A minibinder against a PadR-family transcription regulator

The starting design is a 76-residue minibinder that lays its β-sheet against the helices and a loop of a bacterial protein, the transcription regulator PadR N-terminal domain-containing protein.

Target sequence: MNDEHSLFCNTKQHKMDQFMEVCLLLLLHEETGHGYGLIEQLSYFGFSQEQLNVSTLYRTLRKMEKNGLVVSVWEEGGQGPKKRVYNITGSGKMELNHWIQILKVRKTRIDKVIERYEDSSLASRKEVRL

Starting binder: MKKIFLFIIVYKKDIYEEEVEVDIDADVFEVAEKVLSKFFPKLSKEEIKELVKKATIDEGEDNEVYLVVNADGVEQ

A model of the two together, with the target as the first chain:
Amino acid sequence: MNDEHSLFCNTKQHKMDQFMEVCLLLLLHEETGHGYGLIEQLSYFGFSQEQLNVSTLYRTLRKMEKNGLVVSVWEEGGQGPKKRVYNITGSGKMELNHWIQILKVRKTRIDKVIERYEDSSLASRKEVRL
Amino acid sequence: MKKIFLFIIVYKKDIYEEEVEVDIDADVFEVAEKVLSKFFPKLSKEEIKELVKKATIDEGEDNEVYLVVNADGVEQ
């Protein structure tokens, strides 16, 4: 039975897809973005080389555009293939702000777990240090 | 009955795109050869076909077909 392992992997991939969208919204909120530059900047957030591929990036951006979070325009001039430039929308900015609030709550909860563990360790060490 | 072919060309650490809308079940490889021939006019037919042969093809939603061509090694 491989279903339990598949469910774990699927859940993990879903969370990474959401995180990539948040990161893209943040990057596009800061400035207008183009595909290759976005890939480079995504590495800051800890995505692996396998997660940072052109197909995944463009599928994510197209999904975000279909959902109204970003819009794209073609770069002016040229014949044949051209660069596409993405911009965040008003709805995209609202979604980004919503996600930032969620991330703040998650960070606080994580910090509480870590702080409680470290306070227990410090309490065990008080007899030595003081 | 429309299809949208999304050609994504990775070239010199940059990305170039072209969308082609067709009404019938067009051969994506034939269209890709025409797109790449416009972008790389100095390449031979065999070199163009080799780029298309190595391309990654993904079917998206809503009759979209993604074709990613890695052309980083091409001289022009």

Every structure and every verdict on binding here comes from computation, not from experiment.

The binder's second strand runs through the middle of the interface. Its E17 forms a backbone hydrogen bond with target K82, while binder Y16 lies along target P81, K82 and K83. Binder I9, V35 and F39 also gather around that proline. Nearby, binder I8, V10, I15 and V68 cover a largely nonpolar patch made of target G35, Y36, V54 and Y58. Much of the remaining site is positively charged, and acidic binder side chains pair with target R59, R62, K66, K83 and R84.

Each mutant is built on, and compared with, the best design so far, called the baseline. Mutations come in pairs, so an outcome belongs to the pair.

Mutant 1, D14E with E59L, is predicted to be tolerated. On the second strand, the longer E14 keeps the salt bridge to target K83 but loses the hydrogen bond to target H34. On the third strand, L59 only grazes target R59, where the glutamate had no steady partner. Keeping the charge pair may be why little changes. The starting design remains the baseline.

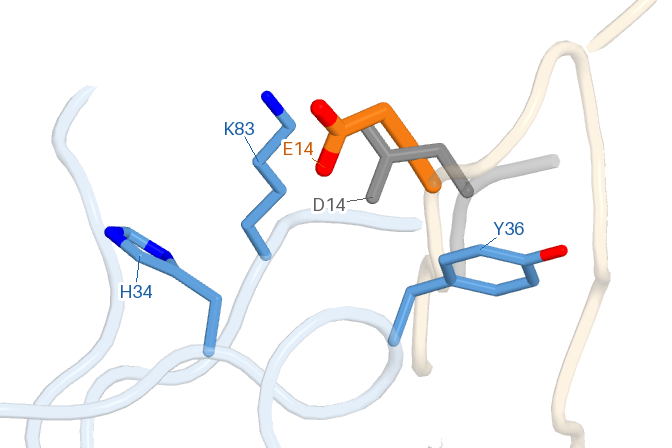
D14E beside target H34, Y36 and K83, with the old side chain in gray, the new one in orange and target residues in blue. In every panel, a dashed line is a polar contact in that particular model; the description keeps to bonds found in a majority of the models.

Mutant 2 combines K13G and E17M, and is also predicted to be tolerated. Glycine in the binder loop gives up most of the contact with target Y36. M17 loses the hydrogen bond to target Y58 and the salt bridge to target R84, yet still rests against both residues and target W74, and keeps its backbone bond. This suggests that position 17 can do without a charge. Neither mutation is kept.

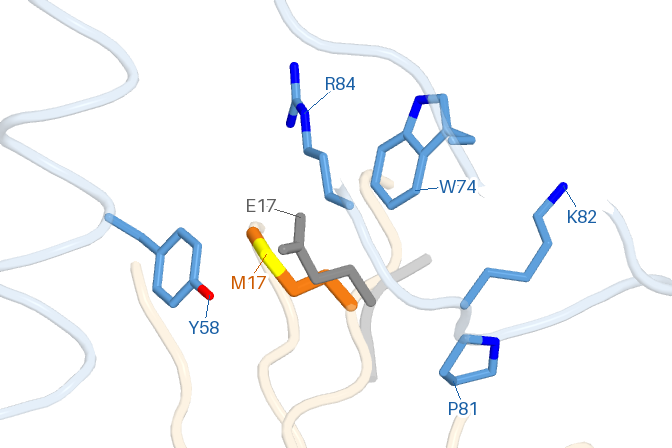
E17M among target Y58, W74, K82 and R84.

For mutant 3, V10M with E19Q, the prediction is again that the pair is tolerated. On the first strand, position 10 trades contact with target Y36 for target V54. Q19 replaces the salt bridges to target R62 and R84 with hydrogen bonds, so a neutral amide seems able to serve the same arginines. The baseline stays.

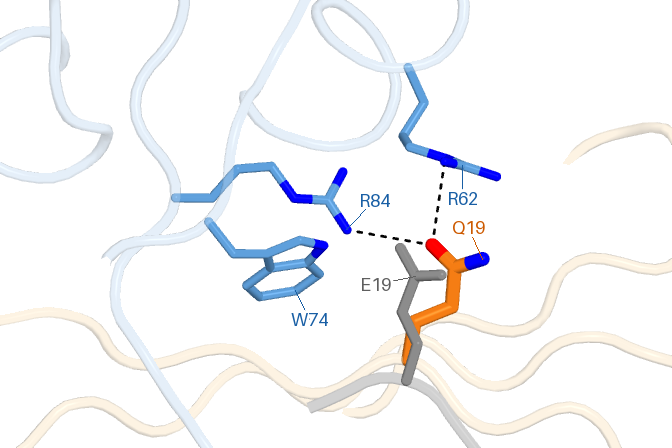
E19Q near target R62, W74 and R84.

Mutant 4 carries I15L and Y66Q and is predicted to be damaging. In the baseline, I15 fits among target G35, Y36, V54 and Y58, and Y66, on the binder's fourth strand, leans against target R62. The mutant cannot be placed reliably, so its contacts are unknown. Altered branching at 15 or loss of the ring at 66 could be responsible.

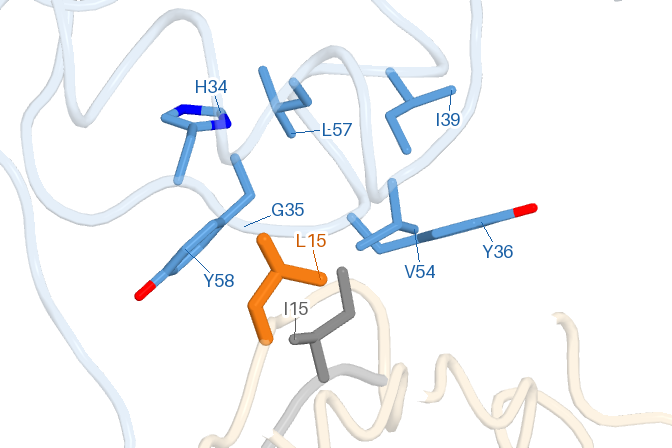
I15L with target G35, Y36, V54 and Y58.

Mutant 5, E17L with Y66D, is predicted to be severely damaging, and yields no trustworthy binding geometry. Leucine cannot make the glutamate's polar bonds to target Y58 and R84, but neither could the tolerated methionine. Suspicion therefore falls on leucine's branched shape, or on replacing the broad ring beside target R62 with a short carboxylate.

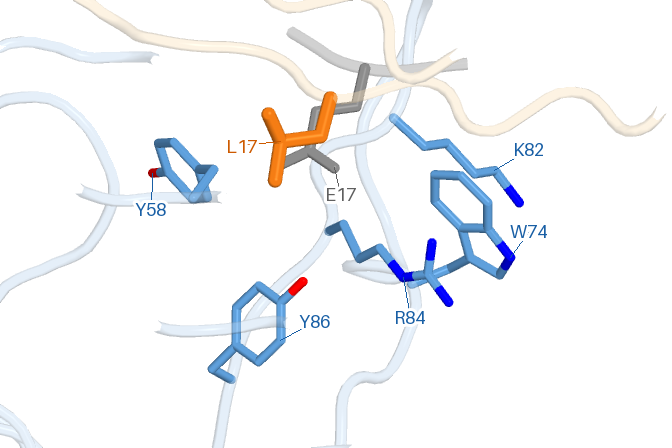
E17L with target Y58, W74, K82 and R84.

In mutant 6, D14H and V68M are together predicted to be damaging. Histidine removes the negative charge facing target K83, and methionine lengthens a compact fourth-strand side chain that touches target V54. Either could disturb the fit, but the modelled complex is too uncertain to show how.

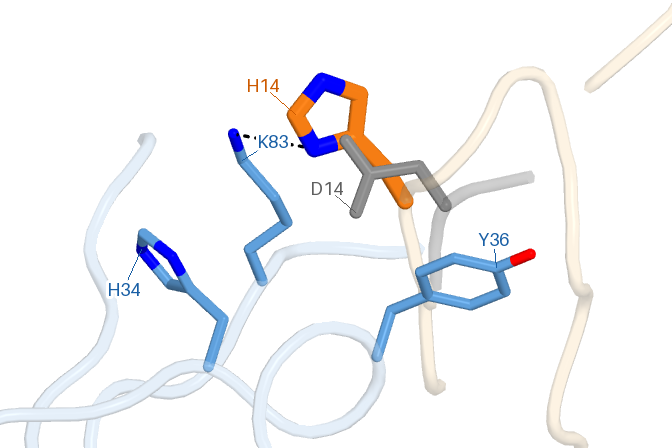
D14H near target H34, Y36 and K83.

Mutant 7 pairs K13I with E18L and is predicted to be strongly damaging. Binder K13 originally lies against target Y36, and binder E18 against target G80 and P81. Both become branched, nonpolar residues, which may suit these sites less well than flexible polar ones. No dependable placement is available to check that idea.

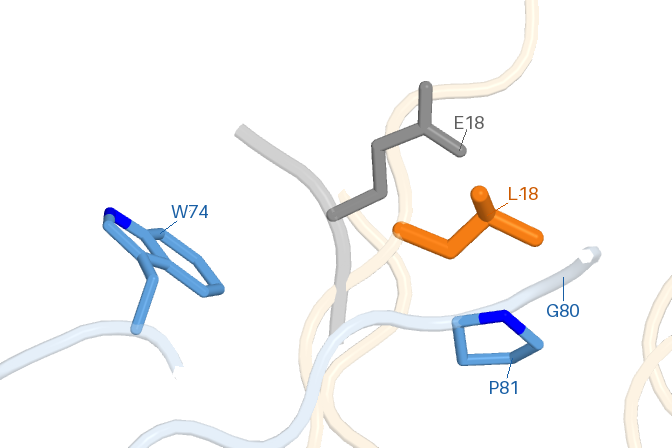
E18L beside target W74, G80 and P81.

Mutant 8, I15F with D62Y, is predicted to be tolerated. F15 keeps the isoleucine's partners and also reaches target I39, so the patch appears to have room for a ring. In a binder loop, Y62 still touches target K66 but gives up the salt bridge to it. A gain and a loss may cancel, or both may be minor. The starting design is still the baseline.

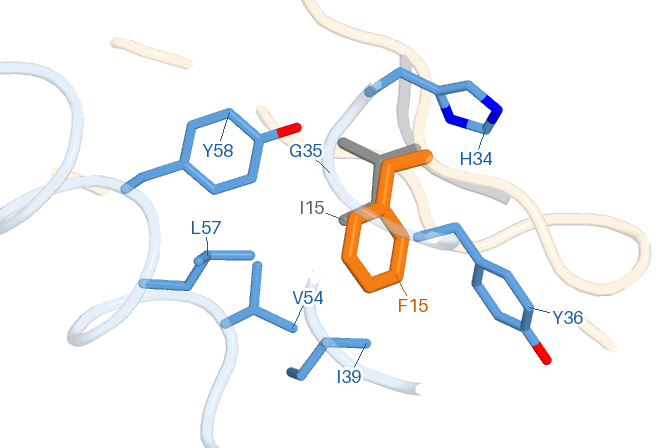
I15F among target G35, Y36, I39, V54 and Y58.

Mutant 9 introduces I8Y and E17N, a pair predicted to be advantageous. On the first strand, Y8 meets target V54 and Y58 as isoleucine did, but with a broad aromatic surface. N17 keeps the backbone bond to target K82, touches target W74, K83 and R84, and hydrogen bonds to the backbone of that arginine. The glutamate's salt bridge and its bond to target Y58 disappear, as does the bridge from binder D58 to target R59. A better fit plausibly outweighs these losses. Both mutations enter the baseline.

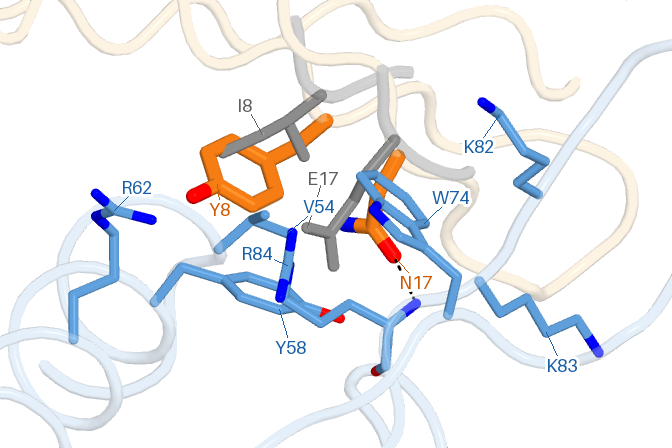
I8Y and E17N with target V54, Y58, W74, K82, K83 and R84.

Mutant 10, F39L with Y66W, is predicted to be damaging. In the binder's helix, L39 still touches target P81. W66 retains target R59 and R62 and adds target Y58. Other contacts appear, including a salt bridge from binder E18 to target K82, while binder K13 leaves target Y36 and binder D58 loses its hydrogen bond to target S55. These mixed changes do not clearly explain the result, and they show that added contacts need not improve a design.

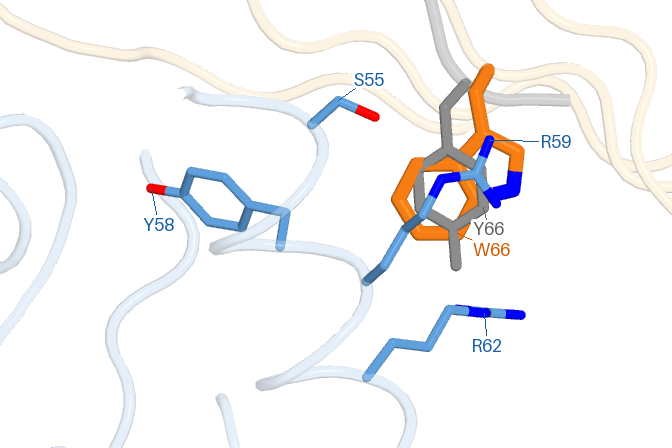
Y66W beside target S55, Y58, R59 and R62.

With N17D and Y66K, mutant 11 is likewise predicted to be damaging. D17 gains a salt bridge to target R84 but loses the hydrogen bond to its backbone; aspartate has asparagine's size but lacks its donor group. K66 abandons target R59 and R62 and hydrogen bonds to target S55, perhaps because the arginines repel its charge. The pair is dropped.

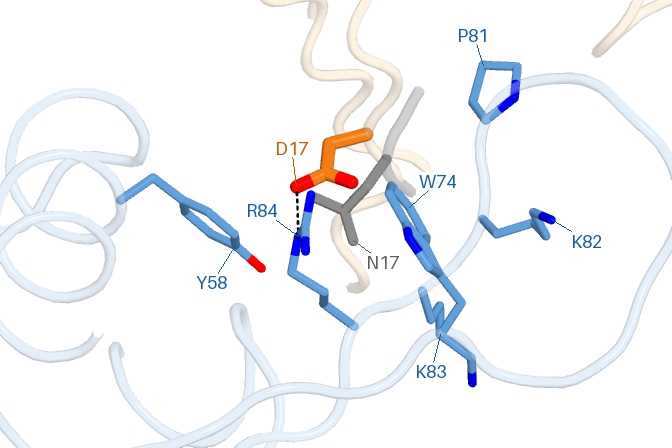
N17D with target W74, K82, K83 and R84.

Mutant 12, K13M with E64W, is predicted to be severely damaging, and its position on the target is unresolved. On the fourth strand, E64 normally bridges to target R62 and K66, and tryptophan offers them bulk without charge. Since the contact between binder K13 and target Y36 seemed dispensable in mutant 2, E64W is the likelier cause, though methionine is not cleared.

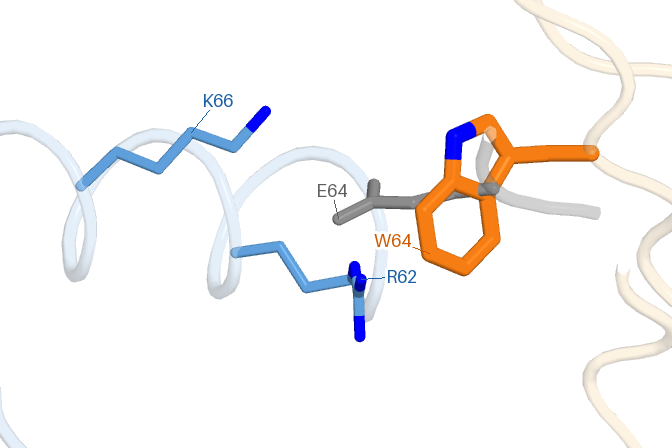
E64W next to target R62 and K66.

Mutant 13 applies D14E and E59L to the current baseline, and here they are predicted to be advantageous. E14 preserves the salt bridge to target K83. Position 59, previously just brushing target R59, now hydrogen bonds to it through the binder's backbone. Binder V10, V35 and D58 also settle against target Y36, P81 and S55, respectively. The same pair made no clear difference in mutant 1, so its effect appears to depend on the earlier changes at 8 and 17. Both mutations are carried forward.

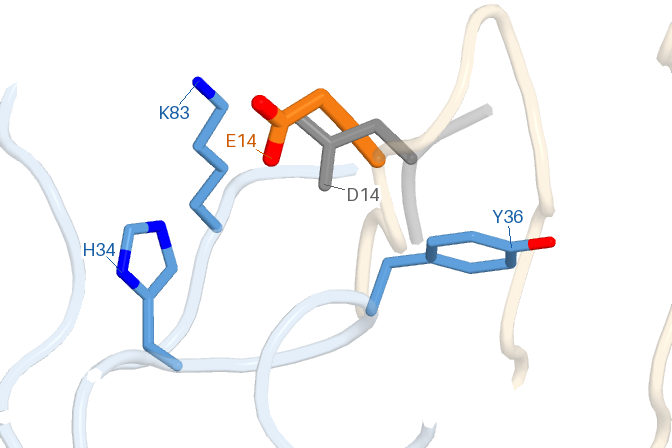
D14E with target H34, Y36 and K83.

Mutant 14 makes E18Q and V20K on the second strand and is predicted to be advantageous. Q18 stays against target P81 but leaves target G80, position 20 has no lasting target contact before or after, and binder N17 now touches target Y58. The contacts offer little explanation for the gain. This mutant becomes the baseline.

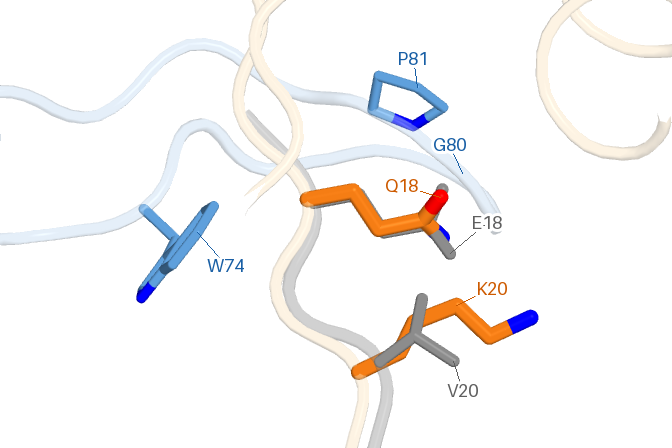
E18Q and V20K with target W74, G80 and P81.

In mutant 15, Y11H with N17S is predicted to be strongly damaging, leaving no reliable model of the complex. Serine may be too short to reach target Y58, W74 and R84 as asparagine does. Binder Y11, on the first strand, has no steady target partner, but it could matter for the binder's own fold.

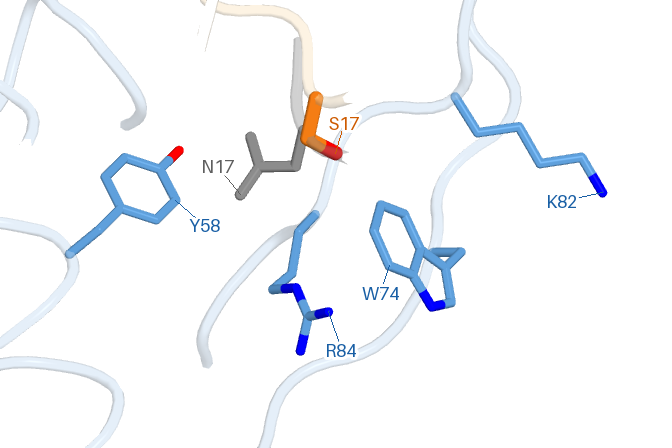
N17S among target Y58, W74, K82 and R84.

Mutant 16, Y8W with Y66T, is predicted to be severely damaging. Tryptophan may crowd the space beside target V54 and Y58. Threonine is unlikely to replace Y66, which by now spans target S55, R59 and R62 and hydrogen bonds to the last of these. Both ideas rest on the baseline, because the mutant finds no convincing placement.

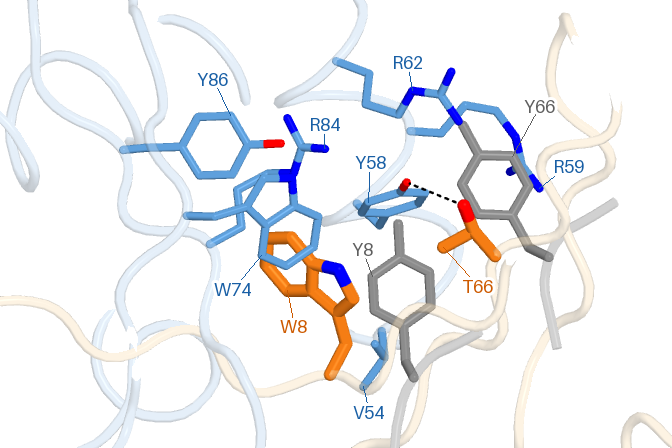
Y8W and Y66T with target V54, Y58, R59 and R62.

Mutant 17 combines I15T and F39I and is predicted to be highly damaging. Threonine brings a smaller, polar side chain to the patch around target Y36 and V54, while isoleucine removes the ring beside target P81. Poorer nonpolar packing is a reasonable guess, although the new contacts cannot be established.

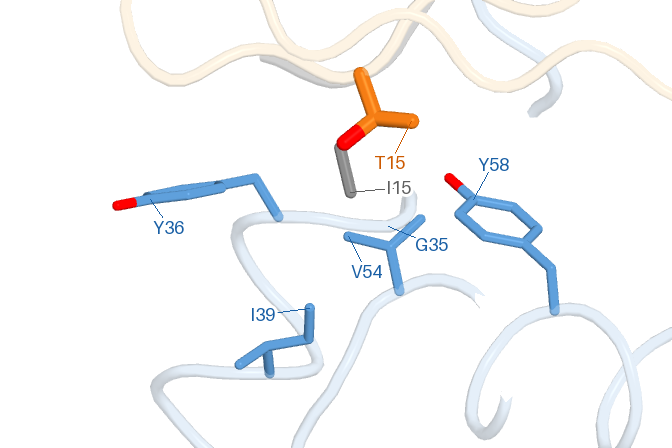
I15T among target G35, Y36, I39, V54 and Y58.

Mutant 18, Y8I with Y16W, is predicted to be strongly damaging. The restored I8 still meets target V54 and Y58, though without a ring. W16 keeps target P81 and K83 but exchanges target K82 for G80. Despite some gains elsewhere, binder Q18 and V35 part from target P81, and binder E14 sits less closely against target K83. The larger ring may unsettle the fit around the target loop, and the reversion may undo part of mutant 9's benefit. Neither mutation is kept.

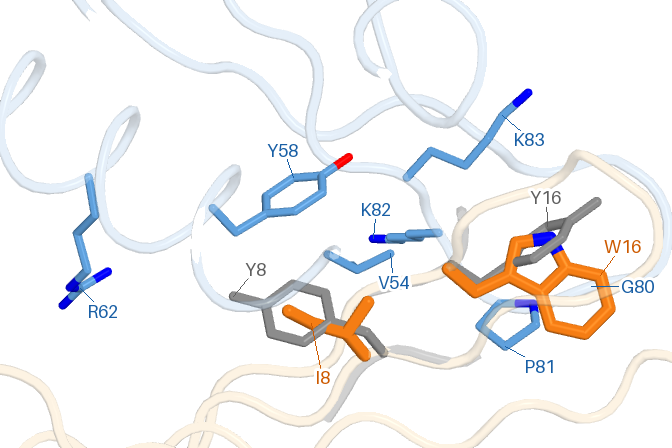
Y8I and Y16W with target V54, Y58, G80, P81, K82 and K83.

The best design overall is mutant 14, which carries I8Y, D14E, E17N, E18Q, V20K and E59L. Its interface is confidently modelled, and it is predicted to be far better than the start.

Final binder: MKKIFLFYIVYKKEIYNQEKEVDIDADVFEVAEKVLSKFFPKLSKEEIKELVKKATIDLGEDNEVYLVVNADGVEQ

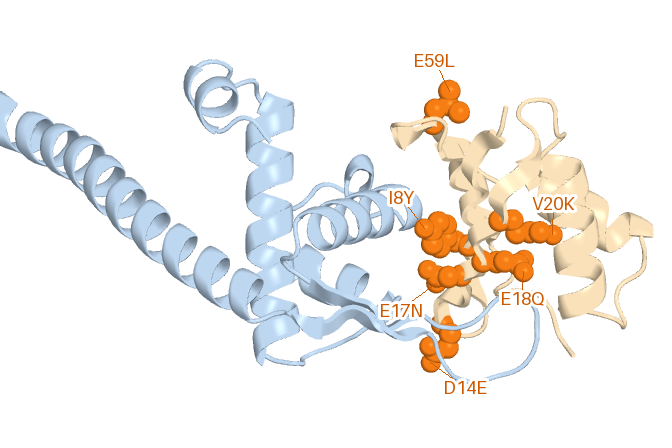
The final complex, with the target in pale blue, the binder in pale orange and side chains that differ from the start as orange spheres.

For this target, the predictions favor a binder strand that bonds to the backbone of target K82, with asparagine at binder position 17 against target W74 and R84, and binder I9, Y16, Q18, V35 and F39 around target P81. Over the nonpolar patch they favor tyrosine at binder position 8, a compact valine at 68, and isoleucine or phenylalanine at 15. Acidic side chains suit binder positions 14, 19 and 64, facing the target's lysines and arginines, although glutamine is tolerated at 19 and more negative charge is not automatically better. Binder position 66 is best left as tyrosine, since every mutant that replaces it is predicted to be damaging.

The predictions argue against tryptophan at binder positions 8, 16, 64 and 66, and against leucine or small hydroxyl-bearing residues at 15 and 17. Each of these warnings comes from paired mutations, and a pair that does little in one background can help in another.